An exposed methionine sits between the two metal-binding cysteines of CopZ, a copper chaperone from Methanococcales. The nanobody examined here is modelled against this motif and the neighbouring helices. All structures and outcomes are computer predictions of binding, not measurements.

Target sequence: MEELKLKITGMSCQMCVKTIKNLLSELEGVINVDIDLEAGIGIITYDEKIVNEEEILKNEAFELYPAEKLAN

Starting nanobody: DVQLVESGGGLVQAGGSLRLSCAASGFTFSSYGMYWGRQAPGKGREWVSGIKADGSNKAYASSVKGRFTISRDNAKNTLYLQMNNLKPEDTALYYCAKEGDSDNEEDYWGQGTQVTVSS

Folding the sequences together gives this model.
């Protein structure tokens, strides 16, 4: 299991968080999505044998709420 | 008090269309994101579509994308779901929901409106 840490922009409400979580949960290999609305930070836990960071970042969620990978 | 009242459900033939409405009261509708969910008999709740407070960032579950359109009229405190090309698997109780006021507060749900799609 790997983690992808993101800075997510454009989130103004809890519905935004729910939208991102629901869209990403449909992507096979995504295990958990933890979003801090106030910080604008998301942590995505995924199975690297099924999905990779590029596939996650291409998800529709990030067309609606642009995101960039954060350094460790 | 928050009240959400869904309407517009009914029996429809496969391939048909329905438009659902959700009348909202008891809160400042224009300040909150809203979403539609559904629950088929014997199954858990499924998120269907969401929309931001200002009507932007419309999103859809993959099962309904291209067939359903979410919208809102903030002047009328009403949320809508236009459902086209309906399929038997769309049969469910459809409910609208208001996001909670904070991350510690649960969402508010309407009682729902039944949609039944016959083949």
């Amino acid at each position: 299991m790997e983690e992808l840490k993101l800075k997510i922009t454009g989130m103004s409400c809890q519905m935004c968080v729910k939208t991102i979580k629901n869209l990403l949960s449909e992507l096979e290999g995504v295990i958990n999505v933890d979003i801090d609305l106030e910080a604008g930070i998301g942590i995505i836990t995924y199975d690297e044998k099924i999905v990779n960071e590029e596939e996650i970042l291409k998800n529709e969620a990030f067309e609606l709420y642009p995101a960039e990978k954060l350094a460790n | 008090d928050v009240q959400l009242v869904e309407s517009g459900g009914g029996l429809v033939q496969a391939g048909g269309s329905l438009r659902l409405s959700c009348a909202a009261s008891g809160f400042t509708f224009s300040s909150y994101g809203m979403y539609w969910g559904r629950q088929a008999p014997g199954k858990g709740r499924e998120w269907v579509s969401g929309i931001k407070a200002d009507g932007s960032n419309k999103a859809y579950a993959s099962s309904v994308k291209g067939r359903f359109t979410i919208s809102r009229d903030n002047a009328k405190n009403t949320l809508y779901l236009q459902m086209n090309n309906l399929k038997p698997e769309d049969t469910a109780l459809y409910y609208c929901a208001k996001e909670g006021d904070s991350d510690n507060e649960e969402d508010y749900w309407g009682q729902g409106t039944q949609v039944t799609v016959s083949s």

Numbering runs sequentially along each chain and follows no antibody scheme. Each trial mutates the parent sequence, meaning the best design so far.

## Trial 1: Tyrosine 35 to glutamate

Tyr35, in the binder's CDR1, rests against the target's Lys18. With glutamate here, the design ranks lower than the parent sequence and has no reliable pose. A salt bridge might seem available, but partly burying a charge probably costs more than it returns.

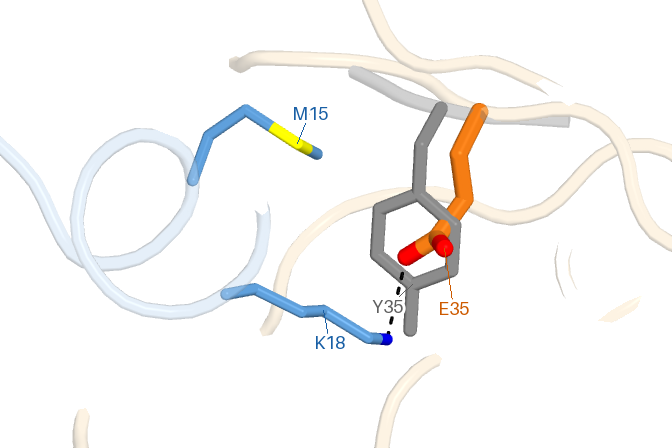
Tyrosine 35 (gray) to glutamate (orange), with the target's Met15 and Lys18 in blue. The close-ups each come from a single predicted structure, whose polar contacts are dashed; some don't hold up in repeat predictions, and the text doesn't count them.

## Trial 2: Asparagine 57 to leucine

Asn57 in CDR2 touches the target's Leu64 and Tyr65 and hydrogen-bonds to the Leu64 backbone. The leucine variant scores below the parent sequence. Its placement is uncertain, but leucine's side chain cannot form that hydrogen bond, a likely cause.

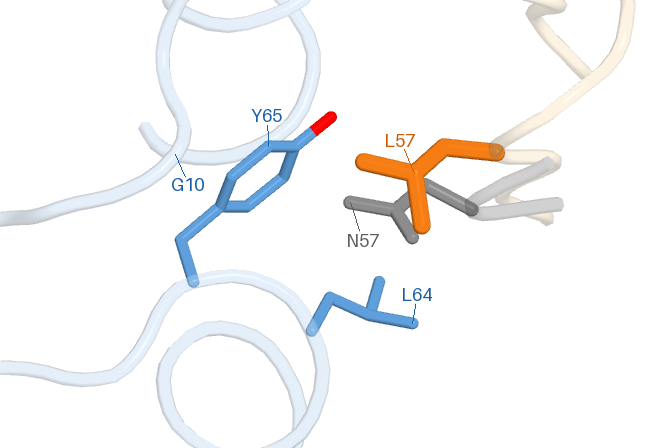
Asparagine 57 to leucine, beside target Gly10, Leu64 and Tyr65.

## Trial 3: Alanine 59 to isoleucine

Ala59 in CDR2 grazes the target's Thr19, Leu23 and Leu64. Isoleucine makes a far poorer predicted binder, with no dependable pose. Although the patch is largely hydrophobic, it may leave room for little more than a methyl group.

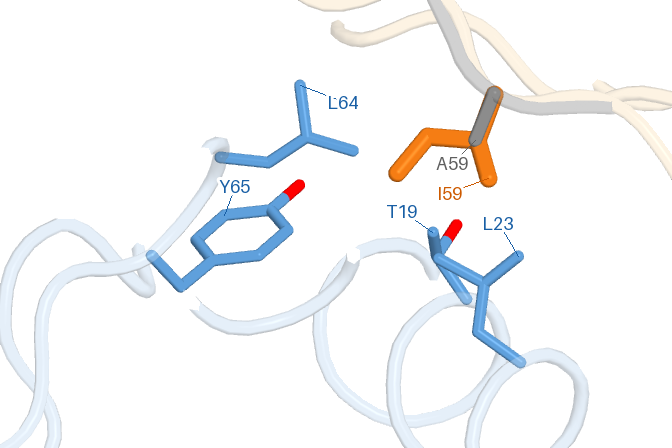
Alanine 59 to isoleucine, overlaid on the parent's pose near target Thr19, Leu23, Leu64 and Tyr65.

## Trial 4: Aspartate 107 to leucine

Asp107 in CDR3 forms a salt bridge with the target's Lys18. The mutation ranks far lower and leaves the complex poorly defined. Leucine cannot pair with a charge, so the lysine is presumably left without its partner.

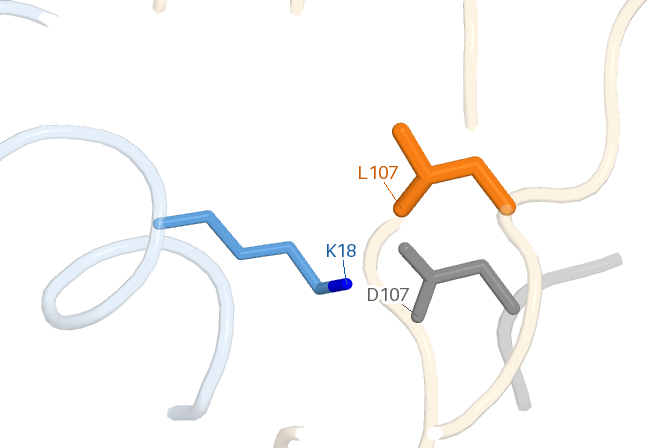
Aspartate 107 to leucine, with target Lys18.

## Trial 5: Aspartate 103 to glutamine

Asp103, also in CDR3, only brushes the target's Gln14. Glutamine scores above the parent sequence and is carried forward. It lies against Gln14 and hydrogen-bonds to the backbone of target Ile35 and Leu37. The gain plausibly comes from its longer reach and its amide, which can donate hydrogen bonds as well as accept them.

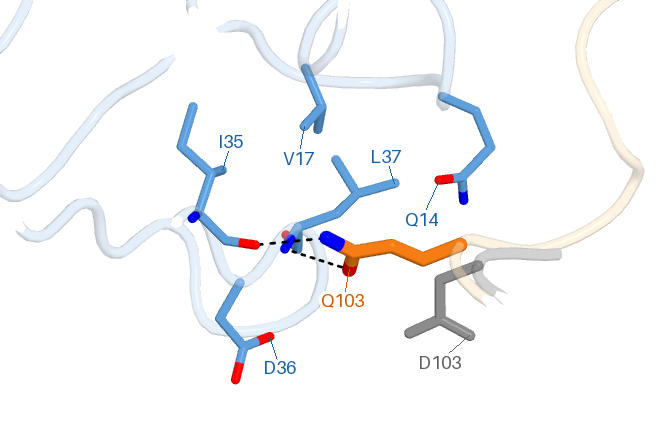
Aspartate 103 to glutamine, among target Gln14, Val17, Ile35, Asp36 and Leu37.

## Trial 6: Asparagine 57 to tryptophan

The binder's Asn57, with its bond to the backbone of target Leu64, now gives way to a large aromatic residue. This design scores far below the parent sequence, and no trustworthy pose emerges. Tryptophan probably sacrifices the bond while crowding the target's Leu64 and Tyr65.

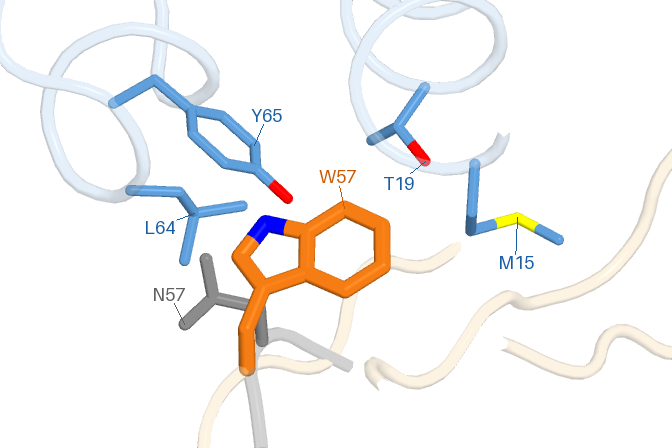
Asparagine 57 to tryptophan, near target Met15, Thr19, Leu64 and Tyr65.

## Trial 7: Methionine 34 to leucine

Met34 in CDR1 makes marginal contact with the target's Met15. Leucine ranks about level with the parent sequence and is not adopted. Its contact is equally faint, suggesting that this position contributes little directly. Elsewhere, the hydrogen bond from binder Ser62 to target Glu26 disappears without evident cost.

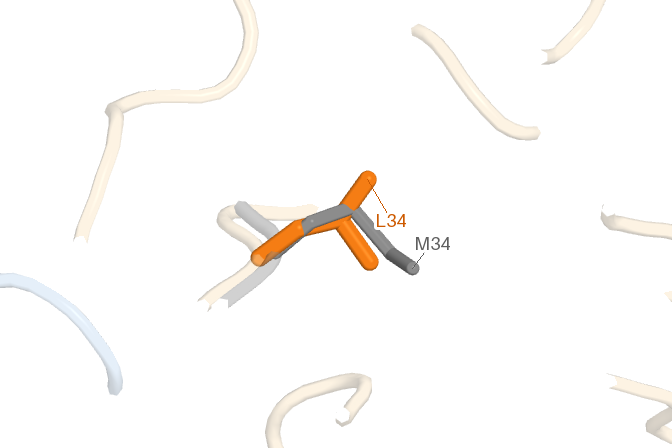
Methionine 34 to leucine, with no target residue near enough to draw.

## Trial 8: Alanine 59 to phenylalanine

An aromatic ring replaces the binder's Ala59 methyl group, which lightly touches target Thr19, Leu23 and Leu64. The variant ranks far lower and cannot be placed with confidence. Together with the isoleucine result, this points to a shortage of space.

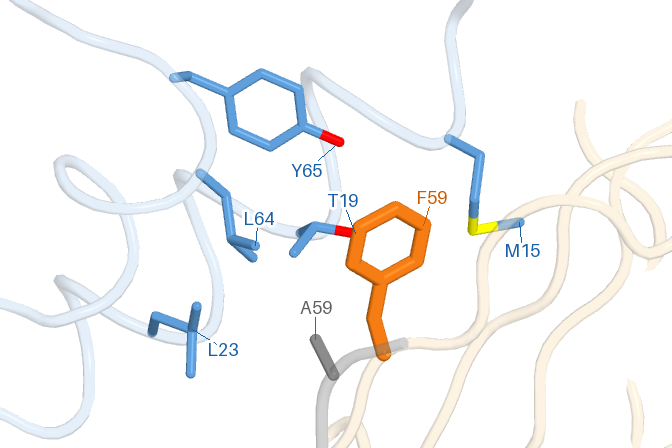
Alanine 59 to phenylalanine, with target Met15, Thr19, Leu23, Leu64 and Tyr65.

## Trial 9: Glycine 50 to tyrosine

Gly50 in CDR2 just reaches the target's Met15. Tyrosine gives a much poorer predicted binder with no settled pose. Glycine may provide a hollow for the methionine, which a ring would fill.

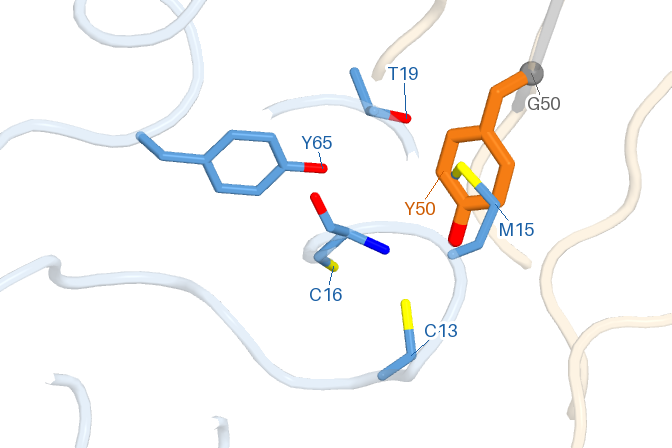
Glycine 50 to tyrosine, overlaid on the parent's pose near target Cys13, Met15, Cys16, Thr19 and Tyr65.

## Trial 10: Tyrosine 35 to arginine

This mutation puts a positive charge where the binder's Tyr35 meets target Lys18. It scores far below the parent sequence. The geometry is unresolved, but repulsion from the lysine and burial of a charge could both contribute.

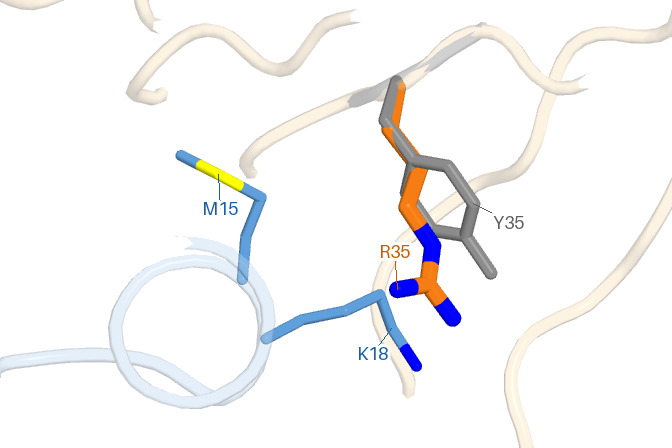
Tyrosine 35 to arginine, overlaid on the parent's pose beside target Met15 and Lys18.

## Trial 11: Asparagine 57 to leucine, with Gln103

Leucine again replaces the asparagine bonded to target Leu64, this time in a binder carrying Gln103. The design ranks lower. Leu57 still contacts the target's Leu64 and Tyr65, but the backbone hydrogen bond is gone, and framework Trp47 loses touch with target Thr19. Hydrophobic contact alone seems insufficient compensation.

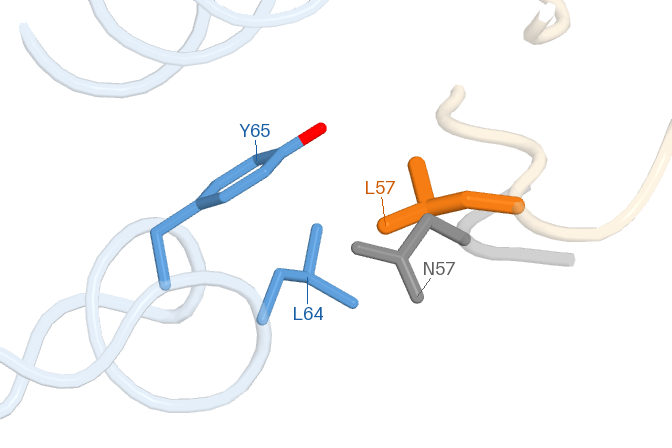
Asparagine 57 to leucine, against target Leu64 and Tyr65.

## Trial 12: Lysine 58 to alanine

Lys58 in CDR2 skims the target's Leu64. The alanine variant is a better predicted binder and becomes the parent sequence. Ala58 touches Leu64 just as lightly, so the contacts do not explain the gain.

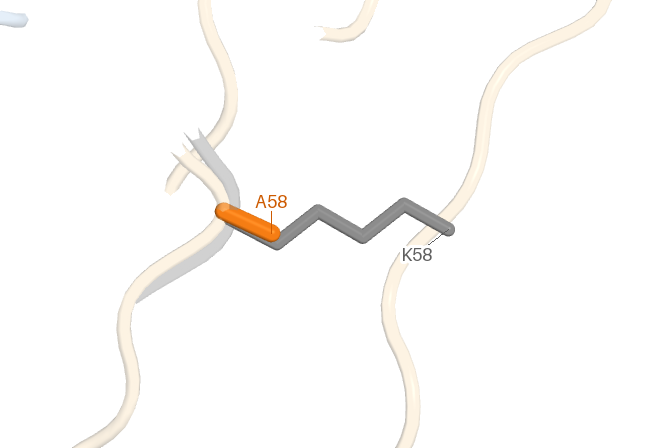
Lysine 58 to alanine, with no target residue close enough to show.

## Trial 13: Asparagine 57 to valine

A short, branched side chain replaces the binder's Asn57 beside target Leu64 and Tyr65. Valine scores below the parent sequence. Like leucine, it keeps both neighbours but lacks the hydrogen bond, which strengthens the inference that the amide matters.

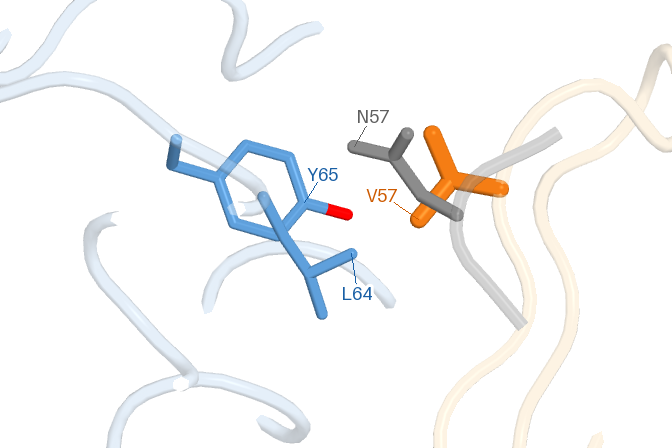
Asparagine 57 to valine, with target Leu64 and Tyr65.

## Trial 14: Tyrosine 35 to glutamine

The binder's Tyr35 ring, lying against target Lys18, is exchanged for a neutral amide. The design ranks higher, and Gln35 is kept. Contact with Lys18 becomes slight, and binder Gln103 no longer packs against target Gln14, so added contact does not account for the result. A slimmer, uncharged polar group may simply fit more comfortably here.

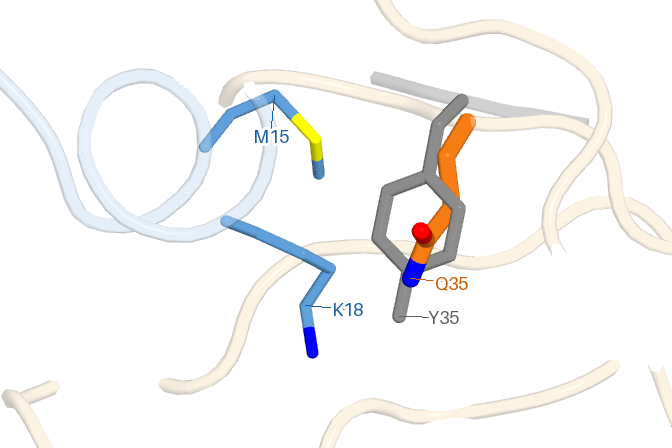
Tyrosine 35 to glutamine, beside target Met15 and Lys18.

## Trial 15: Glutamine 35 to aspartate

The binder's new Gln35 only grazes target Lys18. Aspartate in its place ranks far lower and yields no convincing pose. Glutamate, arginine and aspartate all lose to a neutral residue, suggesting that this position disfavors charge of either sign.

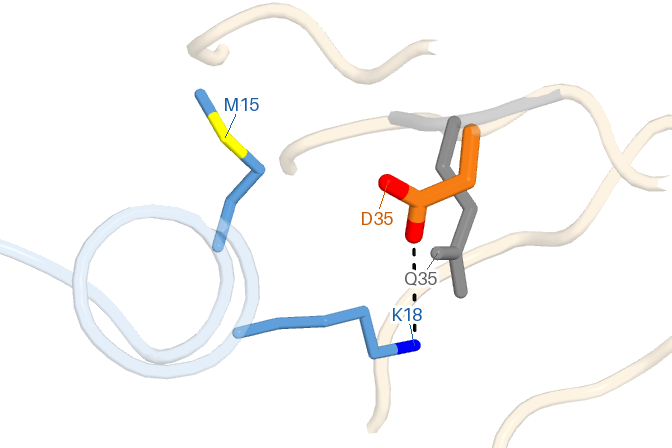
Glutamine 35 to aspartate, near target Met15 and Lys18.

## Trial 16: Alanine 53 to proline

Ala53 in CDR2 has no consistent contact with the target. Proline scores above the parent sequence and is retained. Its ring settles against the target's Cys13. That nonpolar contact may explain the gain, and proline's restricted backbone could also steady the loop.

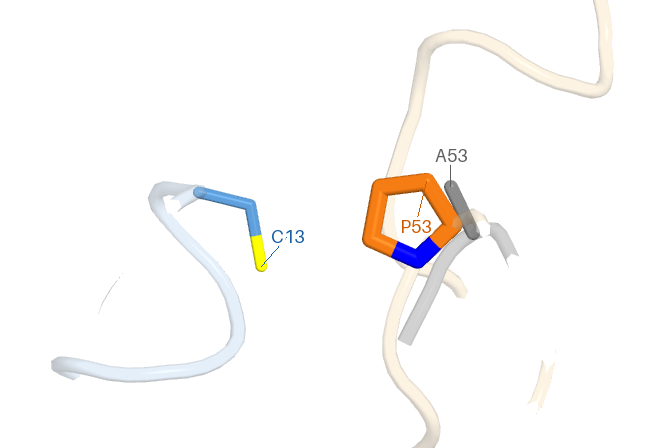
Alanine 53 to proline, with target Cys13.

## The resulting interface

The best design of the series carries Gln35, Pro53, Ala58 and Gln103. It ranks far higher than the starting nanobody, and its interface is predicted with confidence.

Final nanobody: DVQLVESGGGLVQAGGSLRLSCAASGFTFSSYGMQWGRQAPGKGREWVSGIKPDGSNAAYASSVKGRFTISRDNAKNTLYLQMNNLKPEDTALYYCAKEGDSQNEEDYWGQGTQVTVSS

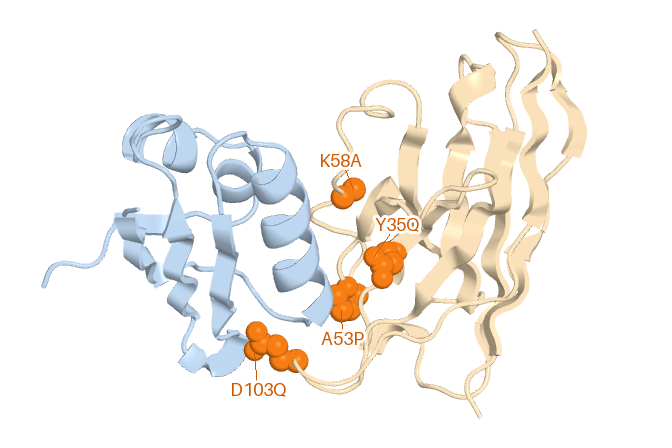
The final complex, with the target in pale blue, the binder in pale orange and the mutated side chains as orange spheres.

The predictions favor a binder that hydrogen-bonds to CopZ's exposed backbone. The binder's Lys52 reaches target Gly10, Asn57 reaches Leu64, Glu99 reaches Gln14 and Met15, and Gln103 reaches Ile35 and Leu37. In the final model Gln103 also contacts target Gln14 again. From the framework, Trp47 covers target Asn22 and Leu23, Ser62 bonds to Glu26, and Lys65 pairs with Glu60. These framework residues, like Lys52 and Glu99, are never varied, so their importance is untested.

Among the binder positions tested, the predictions prefer a short amide at 57, a longer amide at 103, and a carboxylate at 107 opposite target Lys18. They favor neutral glutamine at 35, which ends up against target Met15, proline at 53 beside target Cys13, and alanine over lysine at 58. They disfavor charge at 35, hydrophobic replacements at 57 and 107, and bulk at 50 and 59, where small residues appear to let the two surfaces meet.